The target is a biotin/lipoyl-containing protein from Ralstonia solanacearum. The starting design, a helical minibinder of 86 residues, sits on a site rich in proline and methionine, with backbone groups available for hydrogen bonds.

Target sequence: MALQQPFYLLERSWVRTNKRSSEQSNQVQMAETGNLAHLPAPMQGTVISVPVRVGQVVAKGETVAVIEAMKMECSVPAECSGTVRAIHVNAGNTVRSGQLVAEIDVG

Starting binder: SDIAEIVERFLEILEREEGISPYDAMQLFFKIVSENADRLSEEDMKKLFEKAIKYIKRSGTFSEAYISIYERIFKKLIKRIIEENS

Co-folded model of the target and the binder:
């Protein structure tokens, strides 16, 4: 199944044996698939702002974080109404696609 | 141009059974469109987006509410590209 980058398979094997790349990301928590409380970053970028606070009640669609990607501002809205339980990023941080940005207690 | 090859490679990646993660698929889609905006029609960008969305829907990874975030980002990107290229 690695036909998308056939020569990359050899370099990927090398990368897997080189733990340095993995350990440099050990502070990064990825959102769990299917966890409605986890709000992931939709793409790689730099956090511009986090206009909510822990304990804040948010409505569905309310902006939780703003990320700069593709030379534009991308809002990351709450998927459901709820209360912000935790915030895992700050302005200036870089994020990866799928990285946990915030936890929201639904309902 | 080289864009046709880039698009073909992207579509091949999406067709692999062991494929890339849904997050990586969307990241790659946005990278291709944003870096090649001057060589893609709006129609082509929309067709590519539809294929990427279909790919991530098959994974079951994302709720429909979360998928709509990508739709909003894509609409904003298209608007920006059109304004820059007009």
């Amino acid at each position: 199944m690695a036909l998308q980058q056939p020569f990359y398979l050899l370099e990927r094997s090398w990368v897997r044996t080189n733990k340095r790349s993995s350990e440099q990301s050990n502070q990064v928590q990825m959102a769990e698939t299917g966890n409605l409380a986890h709000l992931p970053a939709p793409m790689q970028g730099t956090v511009i702002s986090v206009p909510v606070r822990v304990g804040q009640v948010v409505a569905k669609g309310e902006t939780v974080a703003v990320i700069e990607a593709m030379k534009m501002e991308c809002s990351v809205p709450a998927e459901c109404s709820g209360t912000v339980r935790a915030i895992h990023v700050n302005a200036g941080n870089t994020v990866r696609s799928g990285q946990l940005v915030a936890e929201i207690d639904v309902g | 141009s080289d864009i046709a090859e880039i698009v073909e490679r992207f579509l091949e990646i999406l067709e692999r059974e062991e494929g890339i993660s849904p997050y990586d698929a969307m990241q790659l889609f946005f990278k291709i469109v944003s870096e090649n905006a001057d060589r893609l029609s709006e129609e082509d960008m929309k067709k590519l987006f539809e294929k990427a969305i279909k790919y991530i829907k098959r994974s079951g990874t994302f709720s429909e509410a979360y998928i709509s975030i990508y739709e909003r980002i894509f609409k904003k990107l298209i608007k920006r590209i059109i304004e820059e290229n007009s």

Binder helices 2 and 4 cover target P40 to Q44 and much of M70 to E79. Every structure and binding outcome here comes from computation rather than experiment. Each step mutates the baseline, the best binder so far, and is compared with it.

## Step 1: G19L

Binder G19 lies in a loop and has no stable target contact. With leucine, predicted affinity is about unchanged, so the baseline keeps glycine. L19 finds no partner either, which probably explains the indifference.

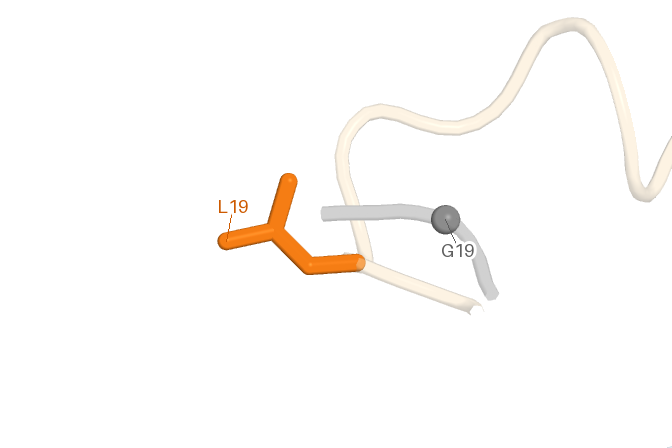
G19L, with the old binder overlaid on the new pose, the old residue gray, the new orange, and no target residue (blue elsewhere) near enough to draw. The close-ups each come from a single predicted structure, whose polar contacts are dashed; the description keeps to bonds found in a majority of the models.

## Step 2: K31E

On helix 2, binder K31 makes no lasting contact. Glutamate brings a predicted gain and joins the baseline. E31 only grazes target L9, but the pose shifts and binder I13 now packs against target L10. The benefit may come from this repositioning.

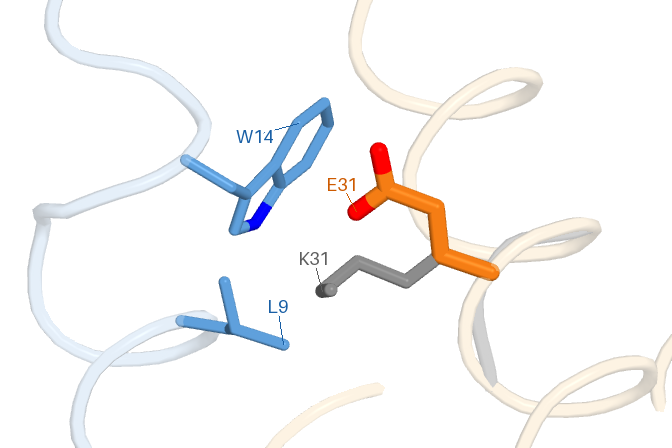
K31E beside target L9 and W14, with the old binder overlaid on the new pose.

## Step 3: L28F

Binder L28, in helix 2, rests against target L10. Predicted affinity falls with phenylalanine, and leucine stays. F28 reaches target L10 and W14, and binder F10 picks up target E11 and W14, but binder I13 loses target L10. The larger ring may disturb the fit despite the added contacts.

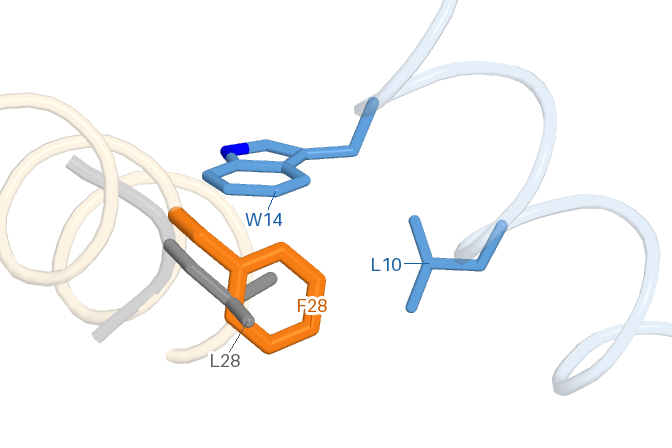
L28F with target L10 and W14.

## Step 4: I32F

Binder I32, also in helix 2, has no consistent target partner. The mutation gives a predicted loss and is dropped. F32 gains no contact, while binder D24 loses its packing with target W14, suggesting an indirect cost of the extra bulk.

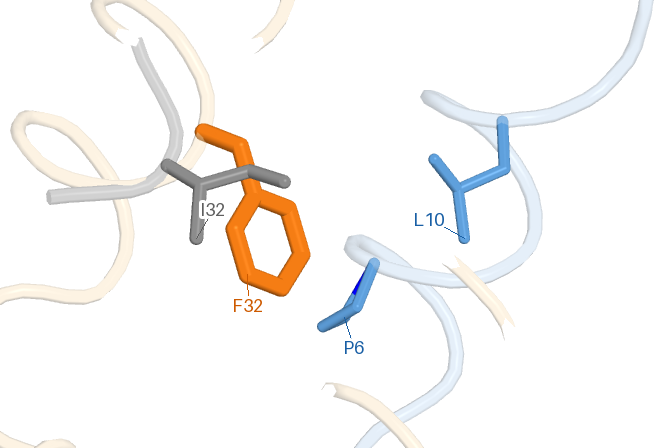
I32F near target P6 and L10.

## Step 5: D24W

Binder D24 lies against target W14 from helix 2. With tryptophan, predicted affinity falls, so aspartate remains. W24 touches target W14, N18 and S22, and this wider footprint does not explain the loss.

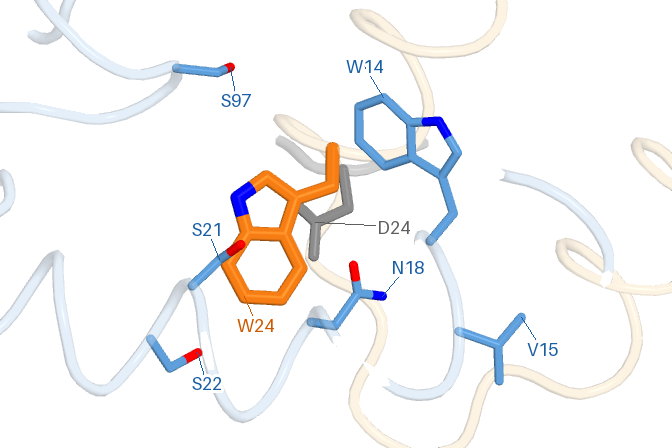
D24W among target W14, V15, N18, S21, S22 and S97.

## Step 6: Y23N + K76N

Binder Y23 (helix 2) contacts target P40, S97 and G98, and its backbone hydrogen-bonds to S97. Binder K76 (helix 4) lies along target M72 and bonds to the E73 backbone. The pair produces a predicted loss, and the baseline stands.

N23 keeps the S97 and G98 contacts but loses P40, while N76 only brushes M72. The pose shifts, and binder I13, S34 and I73 lose packing, although Q27 and Y66 gain some. Both asparagines may be too short, but their effects cannot be separated.

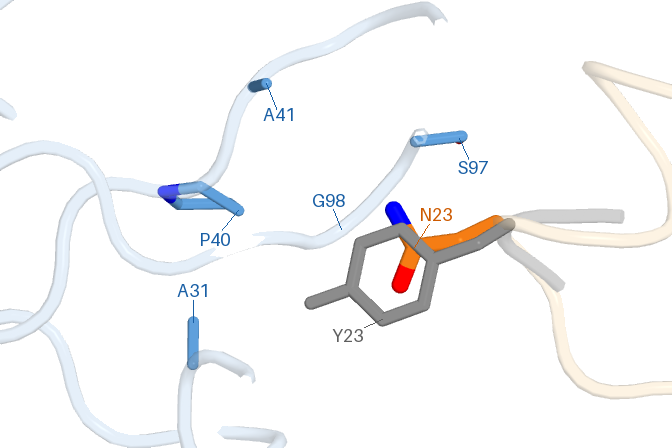
Y23N with target A31, P40, A41, S97 and G98.

## Step 7: Y23F

This mutation removes the hydroxyl from binder Y23, which sits against target P40, S97 and G98. Predicted affinity rises, and F23 enters the baseline. The packing and the backbone bond to S97 persist. Possibly the ring does the useful work, while the hydroxyl is costly to shield from water.

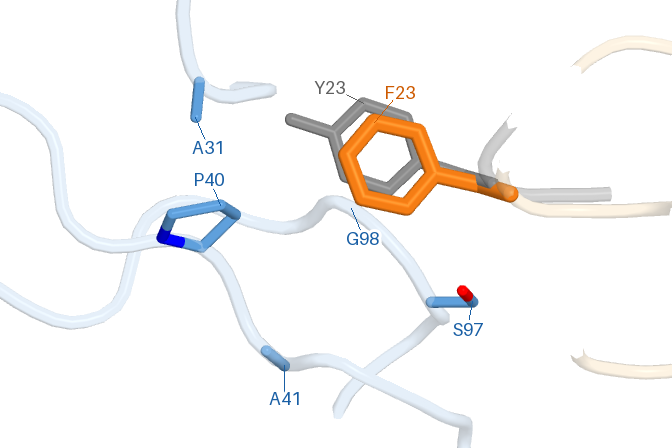
Y23F against target A31, P40, A41, S97 and G98.

## Step 8: T61E

Binder loop residue T61 touches target T33. Glutamate leaves predicted affinity roughly level and is not kept. E61 retains the contact and adds a hydrogen bond to T33, which perhaps only replaces bonds to water.

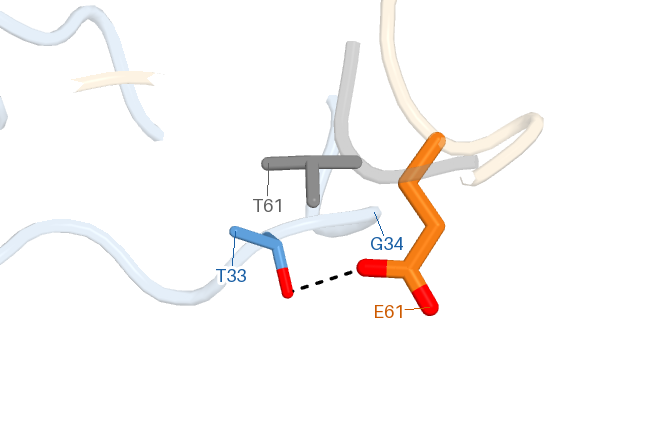
T61E beside target T33 and G34.

## Step 9: F10G

Binder F10, in helix 1, makes only glancing contact with target F7. A predicted loss follows, so phenylalanine stays. G10 has no stable target contact. Glycine favors helices poorly and removes a large hydrophobic group, so the cost may lie in the binder's own fold.

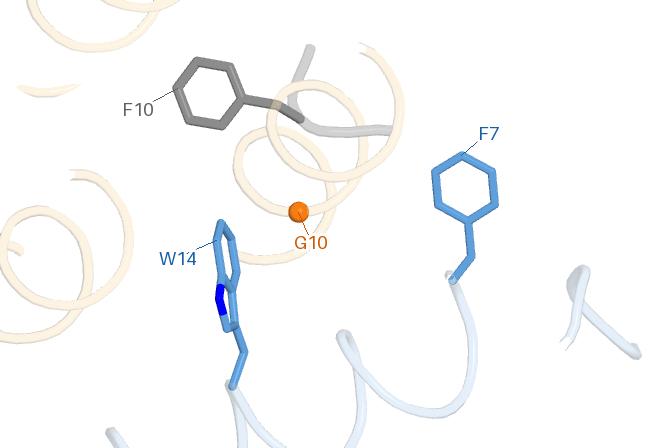
F10G near target F7 and W14.

## Step 10: F23Y + Q27V

In helix 2, binder F23 contacts target P40, S97 and G98, while binder Q27 packs against target Q44 and hydrogen-bonds to its backbone. Predicted affinity falls sharply, and neither mutation is kept.

Y23 preserves the packing but lacks the backbone bond to S97. V27 loses Q44 and merely skims S97. Binder S34 and I73 also lose target M70 and P42, respectively. Step 7 shows that tyrosine carries a cost, but this larger loss suggests that valine, whose side chain cannot hydrogen-bond, adds to it.

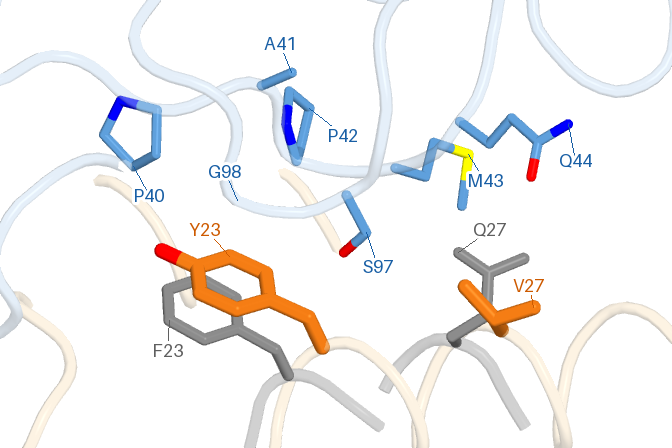
F23Y + Q27V with target P40 to Q44, S97 and G98.

## Step 11: E8H + R9E

In helix 1, binder E8 has no regular target contact, and binder R9 leans on target F7. The result is a predicted gain, and both mutations pass into the baseline. H8 stays free of the target, whereas E9 keeps F7 and hydrogen-bonds to the backbone of target Y8 and L9. A carboxylate suits backbone NH groups, which is a plausible reason, though neither mutation is tested alone.

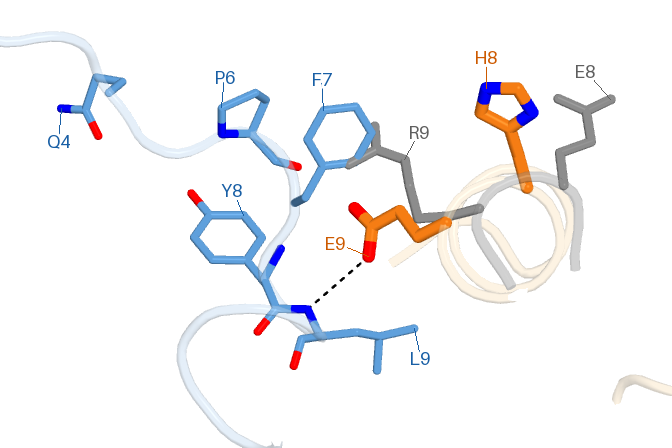
E8H + R9E with target Q4, P6, F7, Y8 and L9.

## Step 12: A65V

Binder A65, in helix 4, sits against target E79. Valine gives a predicted loss and is set aside. V65 still touches E79, but binder Y66 loses its bond to the target A41 backbone, and binder D24 and L28 lose target W14. The branched side chain may nudge the helices out of place.

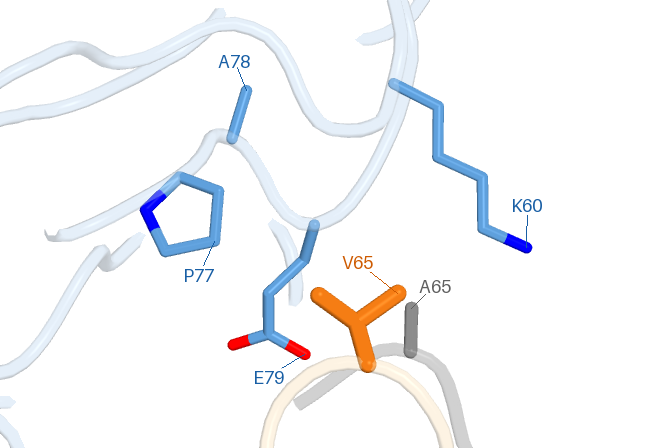
A65V with target K60, P77, A78 and E79.

## Step 13: R72F + R80Y

On helix 4, binder R72 grazes target P77, and binder R80 packs against target M72. The predicted loss is large, and both arginines stay. F72 has no lasting contact, and Y80 only brushes target K71. The pose shifts, costing binder S34, Y66 and I73 contacts. Rigid rings may substitute poorly for flexible, charged chains here, though either mutation could be responsible.

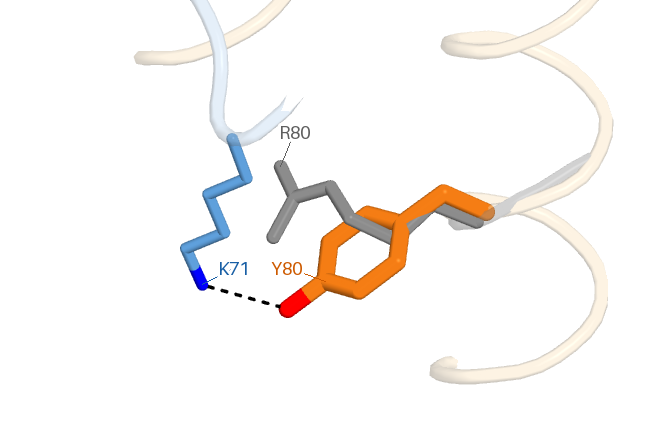
R80Y near target K71, with the old binder overlaid on the new pose.

## Step 14: R16A + A25N

Binder loop residue R16 lightly touches target L10, and binder A25 (helix 2) has no stable target contact. Predicted affinity falls steeply, leaving the baseline as it is.

Neither new residue engages the target. In a shifted pose, binder D24 forms a salt bridge with target R96, and binder Q27 trades its bond to the target Q44 backbone for other bonds to Q44 and S97. Asparagine may unsettle helix 2, but the contacts identify no single cause.

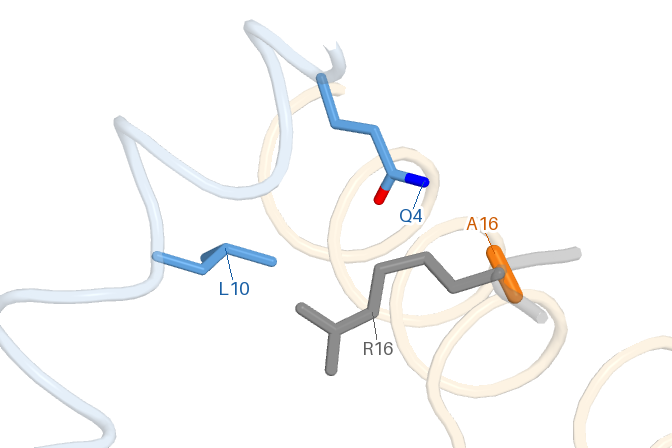
R16A near target Q4 and L10.

## Step 15: D24Y

Tyrosine replaces binder D24, which packs against target W14. This brings a predicted loss and is not carried forward. Y24 still meets W14, but binder L28 loses it, and binder I13 loses target L10. Together with step 5, this suggests that large aromatics fit position 24 poorly.

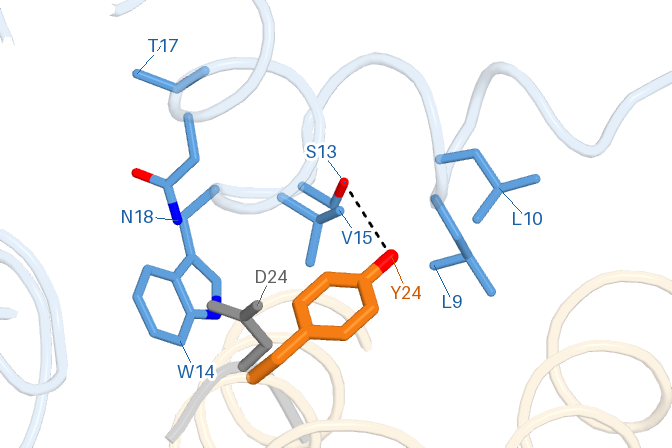
D24Y among target L9, L10, S13, W14, V15, T17 and N18.

## Step 16: Y66N

Binder Y66, in helix 4, contacts target L39, P40, P42 and E79 and hydrogen-bonds to the P40 and A41 backbone. Predicted affinity falls, so tyrosine is retained. N66 scarcely reaches P40, although binder E9 gains a bond to the target F7 backbone. Asparagine probably lacks both the surface and the reach needed here.

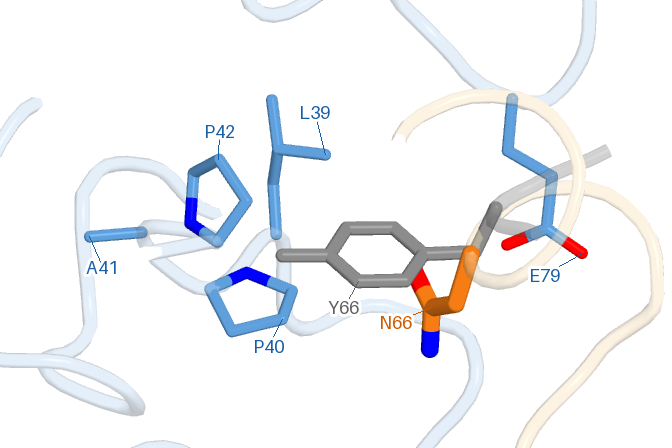
Y66N with target L39, P40, A41, P42 and E79.

## Step 17: I32V + I69N

Binder I32 (helix 2) now skims target L9, and binder I69 (helix 4) packs against target P42 and P77. The pair yields a predicted loss and is discarded.

V32 contacts target L10. N69 keeps P77 and bonds to the target S75 backbone, but loses P42. Binder S34 and A65 lose packing, while S63 gains some. A polar group between the prolines is a plausible cost, though it is not isolated from I32V.

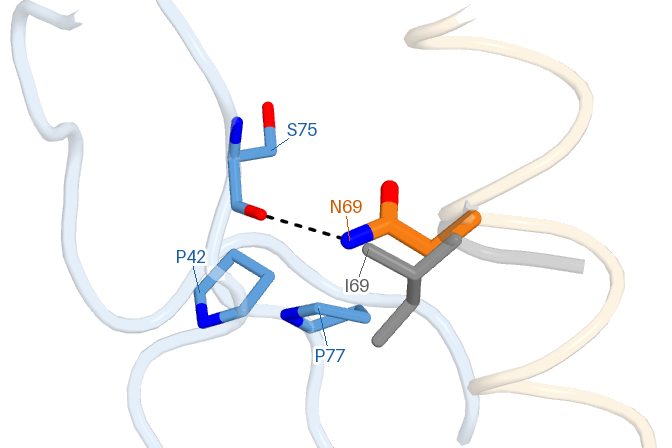
I69N with target P42, S75 and P77.

## The final design and what the target favors

The best design carries E8H + R9E + Y23F + K31E. It shows a large predicted gain over the start, and its interface is modelled with confidence.

Final binder: SDIAEIVHEFLEILEREEGISPFDAMQLFFEIVSENADRLSEEDMKKLFEKAIKYIKRSGTFSEAYISIYERIFKKLIKRIIEENS

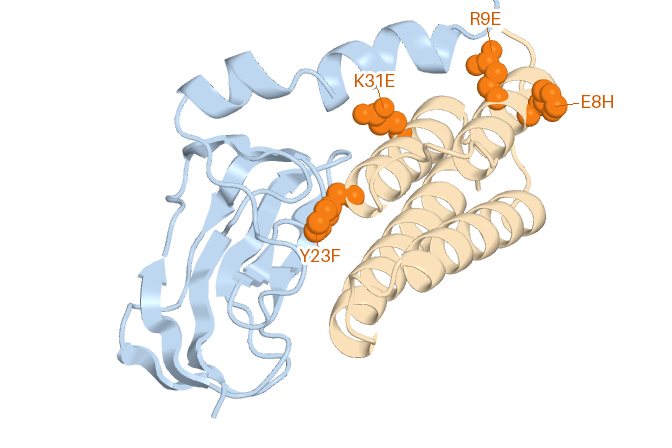
The final complex, with the target pale blue, the binder pale orange and the side chains that differ from the start as orange spheres.

Around target P40 and P42, the predictions favor hydrophobic packing combined with hydrogen bonds to the backbone. On the binder, that means phenylalanine at 23 and tyrosine at 66 and, judging from paired mutations, glutamine at 27 and isoleucine at 69. Binder F30, Y70, I73 and L77 also cover the prolines and methionines but are untested. The long chains of binder K76 and R80 appear to suit target M72.

Near the target's N-terminus, the predictions favor glutamate at binder position 31, and glutamate at 9 (introduced with H8) facing the backbone of target Y8 and L9. Binder I13, D24 and L28 supply the packing against target L10 and W14.

The predictions disfavor large aromatics at binder positions 24, 28 and 32, valine in place of A65, and glycine in place of F10. The pairs R72F + R80Y and R16A + A25N are strongly disfavored. An added contact is not enough for a predicted gain, especially when existing packing is lost elsewhere.